Mutating a minibinder against a Vibrio C1q domain-containing protein

The target was a C1q domain-containing protein from Vibrio, possibly just one domain of it. Its site combined a helical surface with the neighboring C-terminal strand. Every structure and binding effect described here was computed, and none was measured in a laboratory.

Target sequence: MLTSFQSFAAPGWSGKSKISSIYALNETQALVKLASFRNPHNCEVNSSGDIILNPLTNKTWFTILLSAHMAGKEVDIWVNASCDKTHWVGPTFATIGHVRIF

Starting 82-residue binder: SRAERRLRAILRAEGLAFRARRYKDGTLEVDILYTKRQIDRVDRAVTLVIEYLPEFVVEADQNGTVTLTLSAGGEGEEEEEN

The predicted pose of the binder on its target:
Amino acid sequence: MLTSFQSFAAPGWSGKSKISSIYALNETQALVKLASFRNPHNCEVNSSGDIILNPLTNKTWFTILLSAHMAGKEVDIWVNASCDKTHWVGPTFATIGHVRIF
Amino acid sequence: SRAERRLRAILRAEGLAFRARRYKDGTLEVDILYTKRQIDRVDRAVTLVIEYLPEFVVEADQNGTVTLTLSAGGEGEEEEEN
């Protein structure tokens, strides 16, 4: 018998990983896909992304993550106990509390 | 150290103030001190650090505080002069 424990609703680190893609949907929404994402809050996520942020209100996070992606650095992202979504249709994505670049 | 010297040069070139703290284990922690009007300067400096100073771990919290940490060990980086 397998019990599912994948639905942990808790904040936590995403796990040290390189970024596989950054997808800028518009001026206020960007998606970050990690090569390996622990998904600590169990947001839905999909192939377009794991984590969502607003590049205008969180410009430094966006700059840091973009720079890390371009430089091939590993990151670790503290995921909040919340999920957010892009426009109408699609899954929810993790939100950022803290960013660490290695 | 060379890494510390290069960091200071980057921050100085952008006119950014910072607070440096050295711990017993030799770890150096640098907080960039900036106002909202300086955000573009911070972004340029941090981009250079990520690209050219791999010795530093770069962190940014929800308040926008940027912290740069140089570990005492690991890469054969020793405490240099001073």

The binder's second helix lay against target K59, T63, I64 and S67, while its third strand made backbone hydrogen bonds with the target strand running from G97 to I101. Each round was compared with the parent sequence, the best design up to that point. All mutations were in the binder.

Round 1 combined D43E and Q62F, and predicted binding was far weaker. On the helix, D43 had formed a salt bridge with target K59 and a hydrogen bond with T63. Loop residue Q62 had rested on target W61. The variant could not be placed reliably, so neither the longer acid nor the aromatic ring could be singled out.

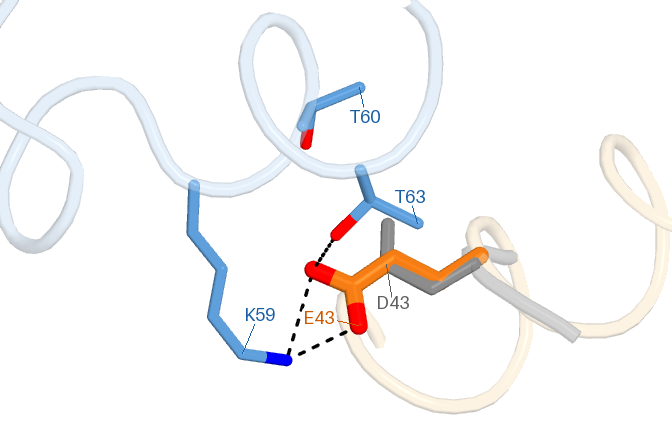
D43E near target K59, T60 and T63, with the old side chain gray, the new one orange and target residues blue. Each close-up shows one of several predicted models, with close polar atoms joined by dashes; the discussion ignores those that don't recur across predictions.

Round 2 tried I50R and V58L, which the calculation strongly disfavored. Helix residue I50 had packed against target I64, S67 and I101, and strand residue V58 against I101. No dependable binding mode emerged. A charge in this greasy patch was a plausible cause, as was leucine's different shape.

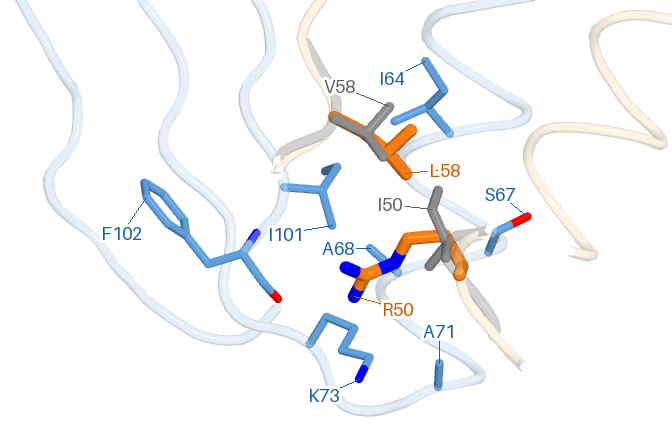
I50R and V58L, overlaid on the parent's pose, near target I64, S67 and I101.

In round 3, the strand mutations V57I and D61E underperformed badly in silico. Isoleucine covered target R100 and F102 as valine had, and E61 leaned on target H98, which D61 had only grazed. Binder E59 lost its hydrogen bond to H98, and I50 lost contact with target I101. The longer acid may have disturbed its neighbors.

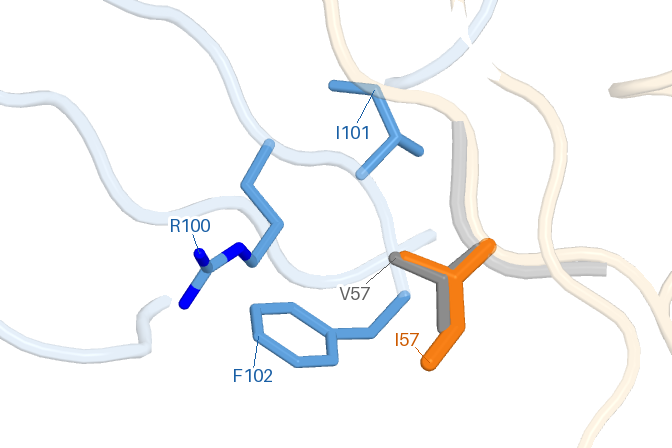
V57I beside target R100, I101 and F102.

Round 4 brought Y34S, P54A and D61N, together predicted to be very harmful. Loop residues Y34 and P54 had only brushed target T60 and K73, and D61 was similarly peripheral. Such faint contacts did not explain why the model no longer settled on a complex.

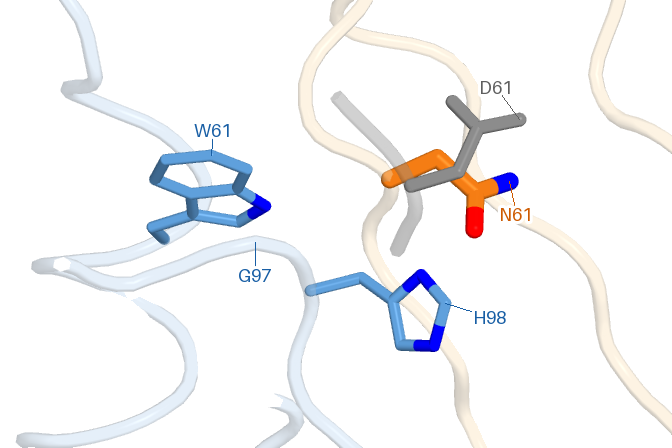
D61N near target W61, G97 and H98.

Round 5 combined Y34R, V57I and Q62E, and predicted binding was far stronger. R34 made no lasting target contact, I57 still covered target R100 and F102, and E62 stayed on target W61 without the backbone hydrogen bond to G97. These contacts did not account for the gain, although V57I's presence here cast suspicion on D61E in round 3. All three mutations entered the parent sequence.

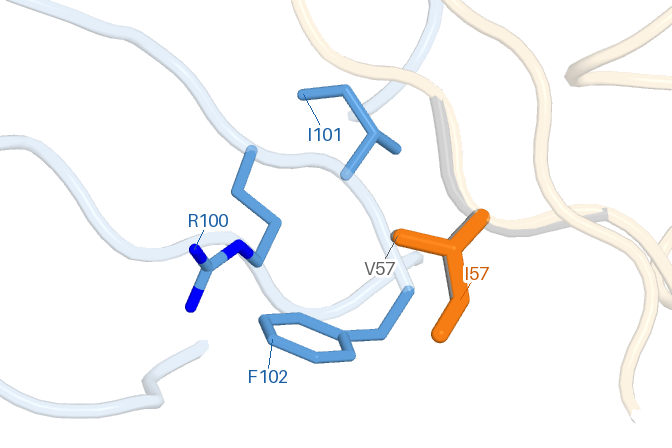
V57I next to target R100, I101 and F102.

Round 6 tested D43Q, T47L and A60Y, which were predicted to weaken binding greatly. On the helix, they removed the charge facing target K59 and the hydroxyl bonded to target S67. On the strand, tyrosine replaced a small alanine whose backbone bonded to target W61 and V99. Crowding was possible, but there was no trustworthy pose to inspect.

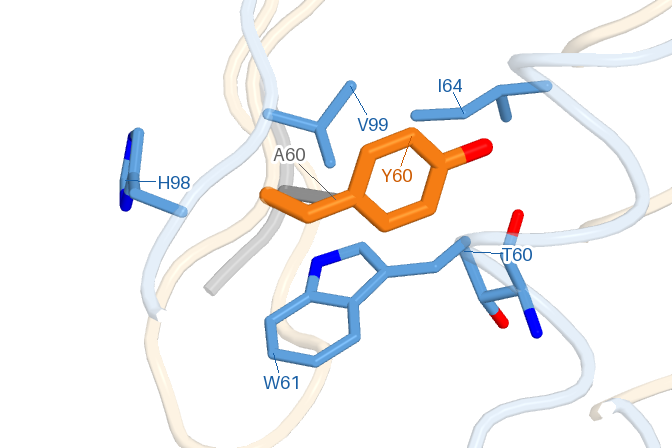
A60Y, overlaid on the parent's pose, near target T60, W61, I64 and V99.

In round 7, the helix mutations I39K, D43Q and T47V underperformed in silico. K39 lost isoleucine's marginal contact with target K59 and T60, and V47 only skimmed T63 and S67. Q43 still touched target T63, but both its position and binder D40 lost their salt bridges to K59. Removing an acid and adding a lysine nearby probably made this region less welcoming to the target's positive charge.

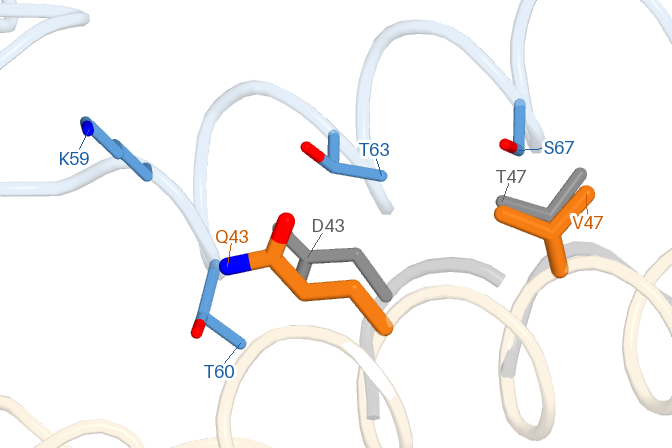
D43Q and T47V facing target K59, T60, T63 and S67.

Round 8 made I57T and D61K in the strand, and the calculation heavily disfavored them. T57 kept contact with target R100 and F102, though with a smaller, more polar side chain. K61 lay against target H98, and binder E59 lost its hydrogen bond there. As in round 3, a longer residue at binder position 61 accompanied that loss.

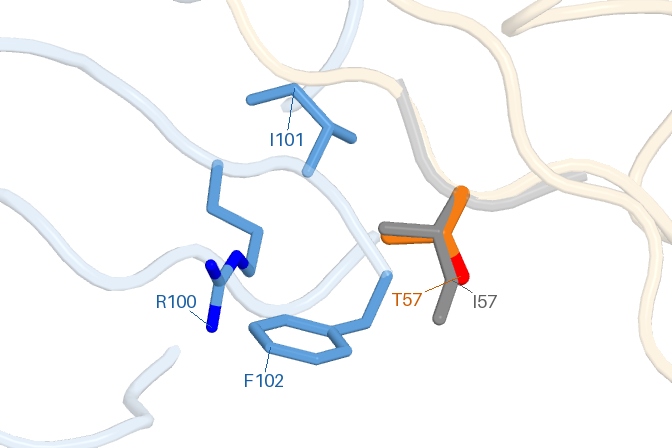
I57T beside target R100, I101 and F102.

With V58E and E59D in round 9, predicted binding was much weaker. V58 had packed on target I101, while E59 had engaged target H98 and R100. No convincing complex formed. The shorter acid preserved its charge, so placing glutamate against a hydrophobic neighbor seemed the likelier problem.

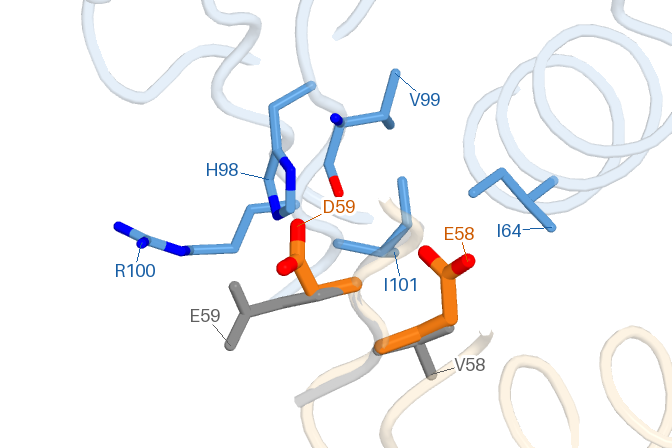
V58E and E59D, overlaid on the parent's pose, near target H98, R100 and I101.

Round 10 introduced V46L and A60I, a pair predicted to be harmful. Helix residue L46 still met target I64, and I60 added packing on target T60, W61 and I64. Neighboring contacts shifted: binder E62 gained a backbone hydrogen bond to target G97, while D61 lost its bond to target W61. The extra bulk may have displaced the strand.

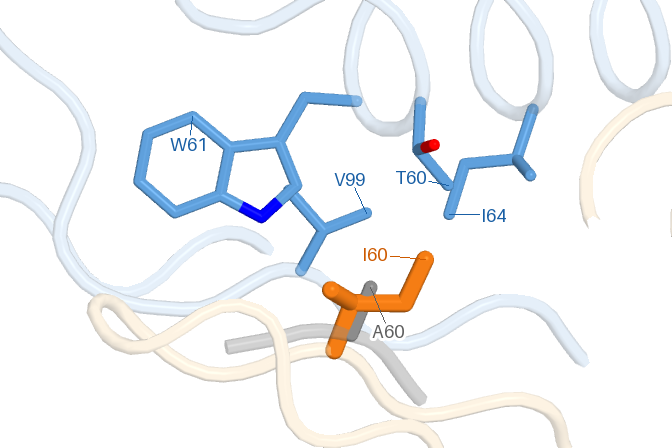
A60I among target T60, W61, I64 and V99.

Round 11 paired T47V with E59D and outperformed the parent sequence in silico. V47 traded the hydrogen bond to target S67 for packing, and D59 kept the hydrogen bond to target H98 and salt bridge to R100. Binder D43 gained packing on target T60, while V58 lost it on I101. Both mutations were carried forward. Neither could claim the gain alone, but their success pointed to their partners as the trouble in rounds 7 and 9.

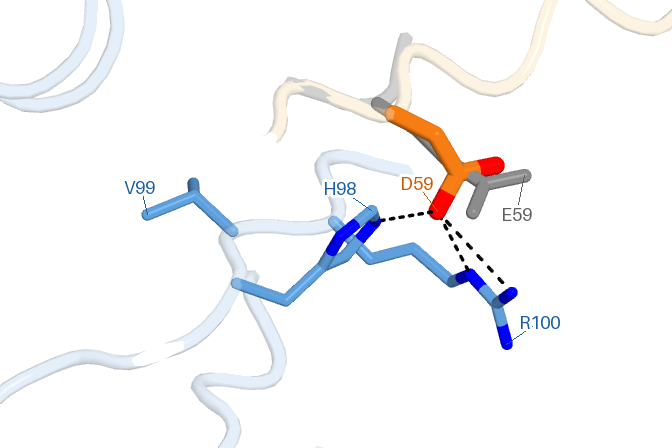
E59D beside target H98, V99 and R100.

Round 12 tried D43E, V47K and E62D, and predicted binding was weaker. E43 retained the salt bridge to target K59 but lost aspartate's hydrogen bond to T60. K47 made little contact with target S67, and D62 lost the backbone hydrogen bond that E62 had by then formed with target N58. Keeping the acidic charges was apparently not enough.

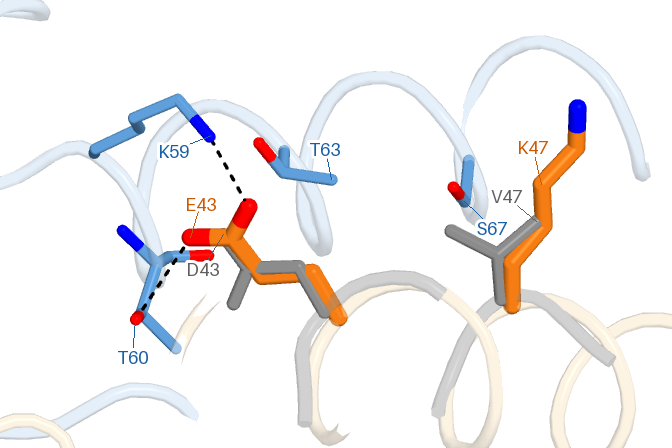
D43E and V47K facing target K59, T60, T63 and S67.

In round 13, D43R and V66L were predicted to weaken binding sharply. L66, on the fourth strand, packed on target T60, which valine had hardly reached. R43 kept only packing on target T63, and binder D40 also lost its salt bridge, consistent with repulsion between arginine and target K59. The E62 bond to target N58 disappeared too.

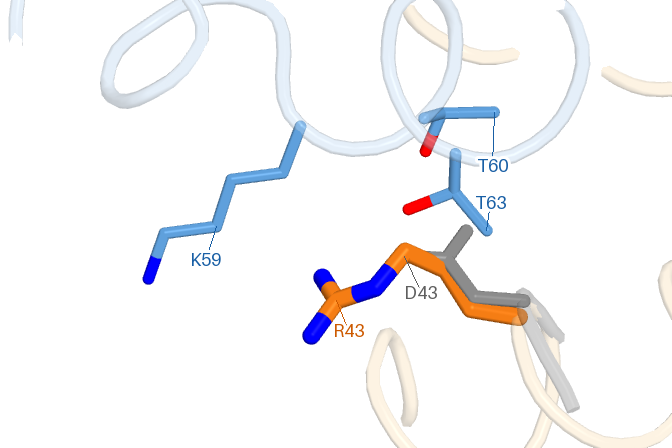
D43R near target K59, T60 and T63.

Round 14 changed the same positions with D43S and V66R, and underperformed by a wide margin in silico. R66 gained a hydrogen bond to target T60, but S43 touched only T63, and binder E62 again lost target N58. The new bond seemingly could not compensate for the missing salt bridge to target K59.

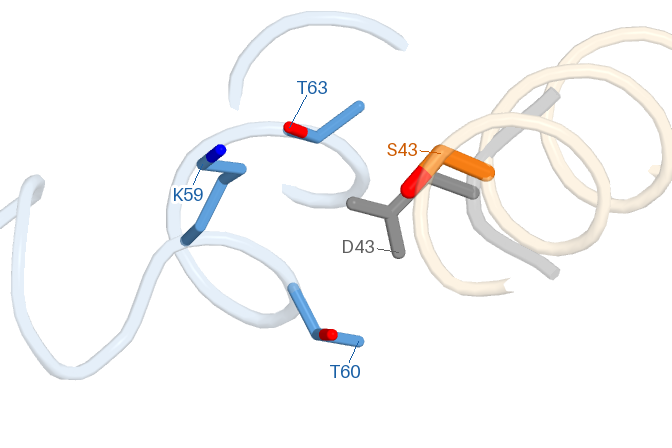
D43S near target K59, T60 and T63.

For D43H and I57E in round 15, predicted binding was far weaker. H43 kept the hydrogen bond to target T60 and touched K59, but formed no salt bridge. E57 touched target F102 and lost R100 despite their opposite charges, suggesting that this position served for packing. Binder V46 and E62 also lost target I64 and N58, respectively.

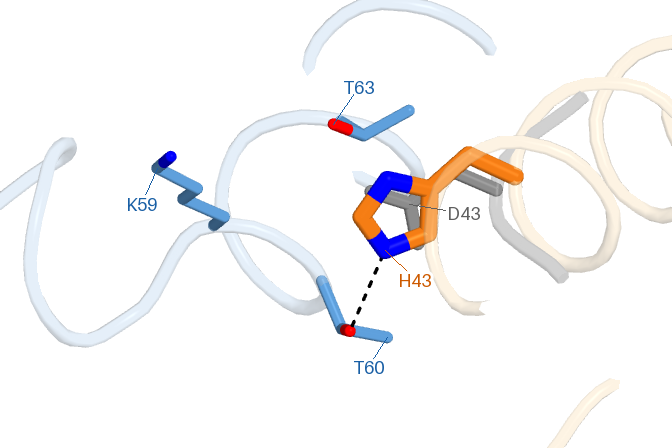
D43H near target K59, T60 and T63.

Round 16 combined V46K and V58L, which were strongly disfavored by the calculation. V46 had packed on target I64, and the V58 backbone had bonded to target I101. The binder found no reliable placement. Lysine probably suited that hydrophobic surface poorly, though V58L had also been present in round 2.

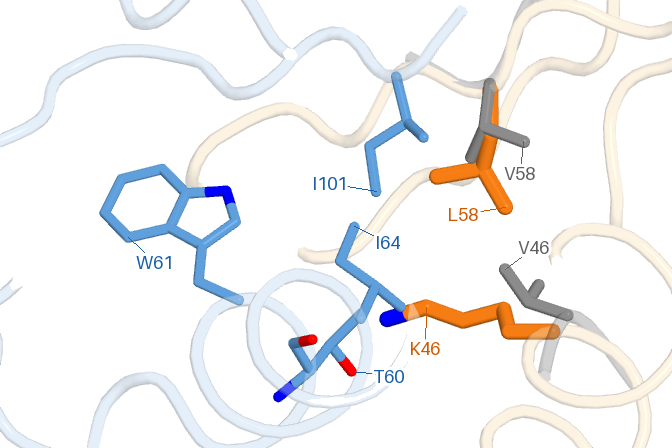
V46K and V58L, overlaid on the parent's pose, near target W61, I64 and I101.

Round 17 made V47L, V58W and D59H, predicted to be severely harmful. They enlarged the residues by target S67 and I101 and removed the acid paired with target R100. Crowding or the lost charge could have mattered, but without a credible pose the causes were inseparable.

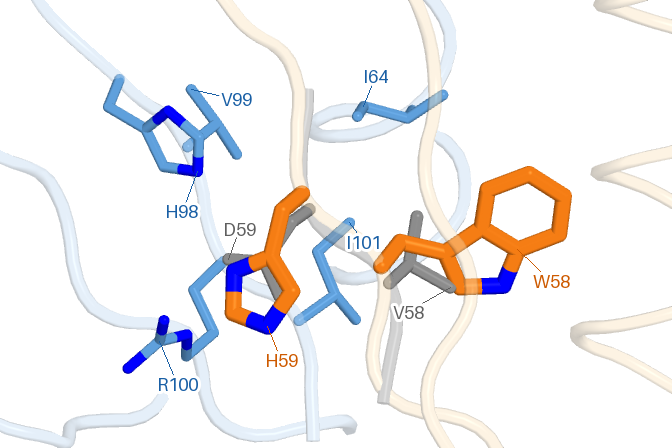
V58W and D59H, overlaid on the parent's pose, near target H98, R100 and I101.

Round 18 tested I57V and D59L, and predicted binding was much weaker. V57 still covered target R100 and F102. L59 touched R100 but lost the salt bridge and all contact with target H98. Those polar losses were the likelier cause, although the return to valine could have contributed.

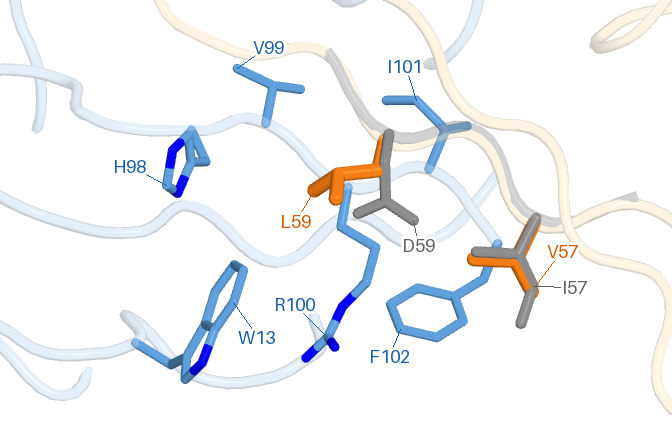
I57V and D59L near target H98, R100 and F102.

The best design came from round 11 and carried Y34R, T47V, V57I, E59D and Q62E. It far outperformed the starting binder in silico, with a confidently predicted interface.

Final sequence: SRAERRLRAILRAEGLAFRARRYKDGTLEVDILRTKRQIDRVDRAVVLVIEYLPEFIVDADENGTVTLTLSAGGEGEEEEEN

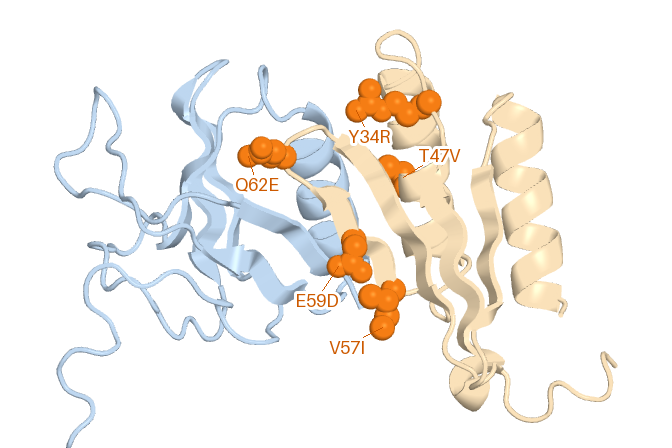
The final complex, with the target pale blue, the binder pale orange and side chains that differ from the start as orange spheres.

The predictions favored acids facing the target's positive charges: binder D40 and D43 at K59, and binder D59 at H98 and R100. Every variant that replaced D43 fared worse, even with glutamate. Between these charges, they favored compact hydrophobic residues, with binder V46, V47 and I50 covering target I64, S67 and I101, and binder I57 lying over target R100 and F102.

They also favored preserving the strand pairing, with binder V58 and a small A60 bonded to the backbone of target I101 and V99, followed by binder D61 and E62 near target W61 and N58. Because mutations always came in groups, these preferences remained inferences. The calculations argued against charges in the hydrophobic patch, positive residues near target K59, loss of the acid at binder position 59, and extra bulk at binder positions 58, 60 and 61.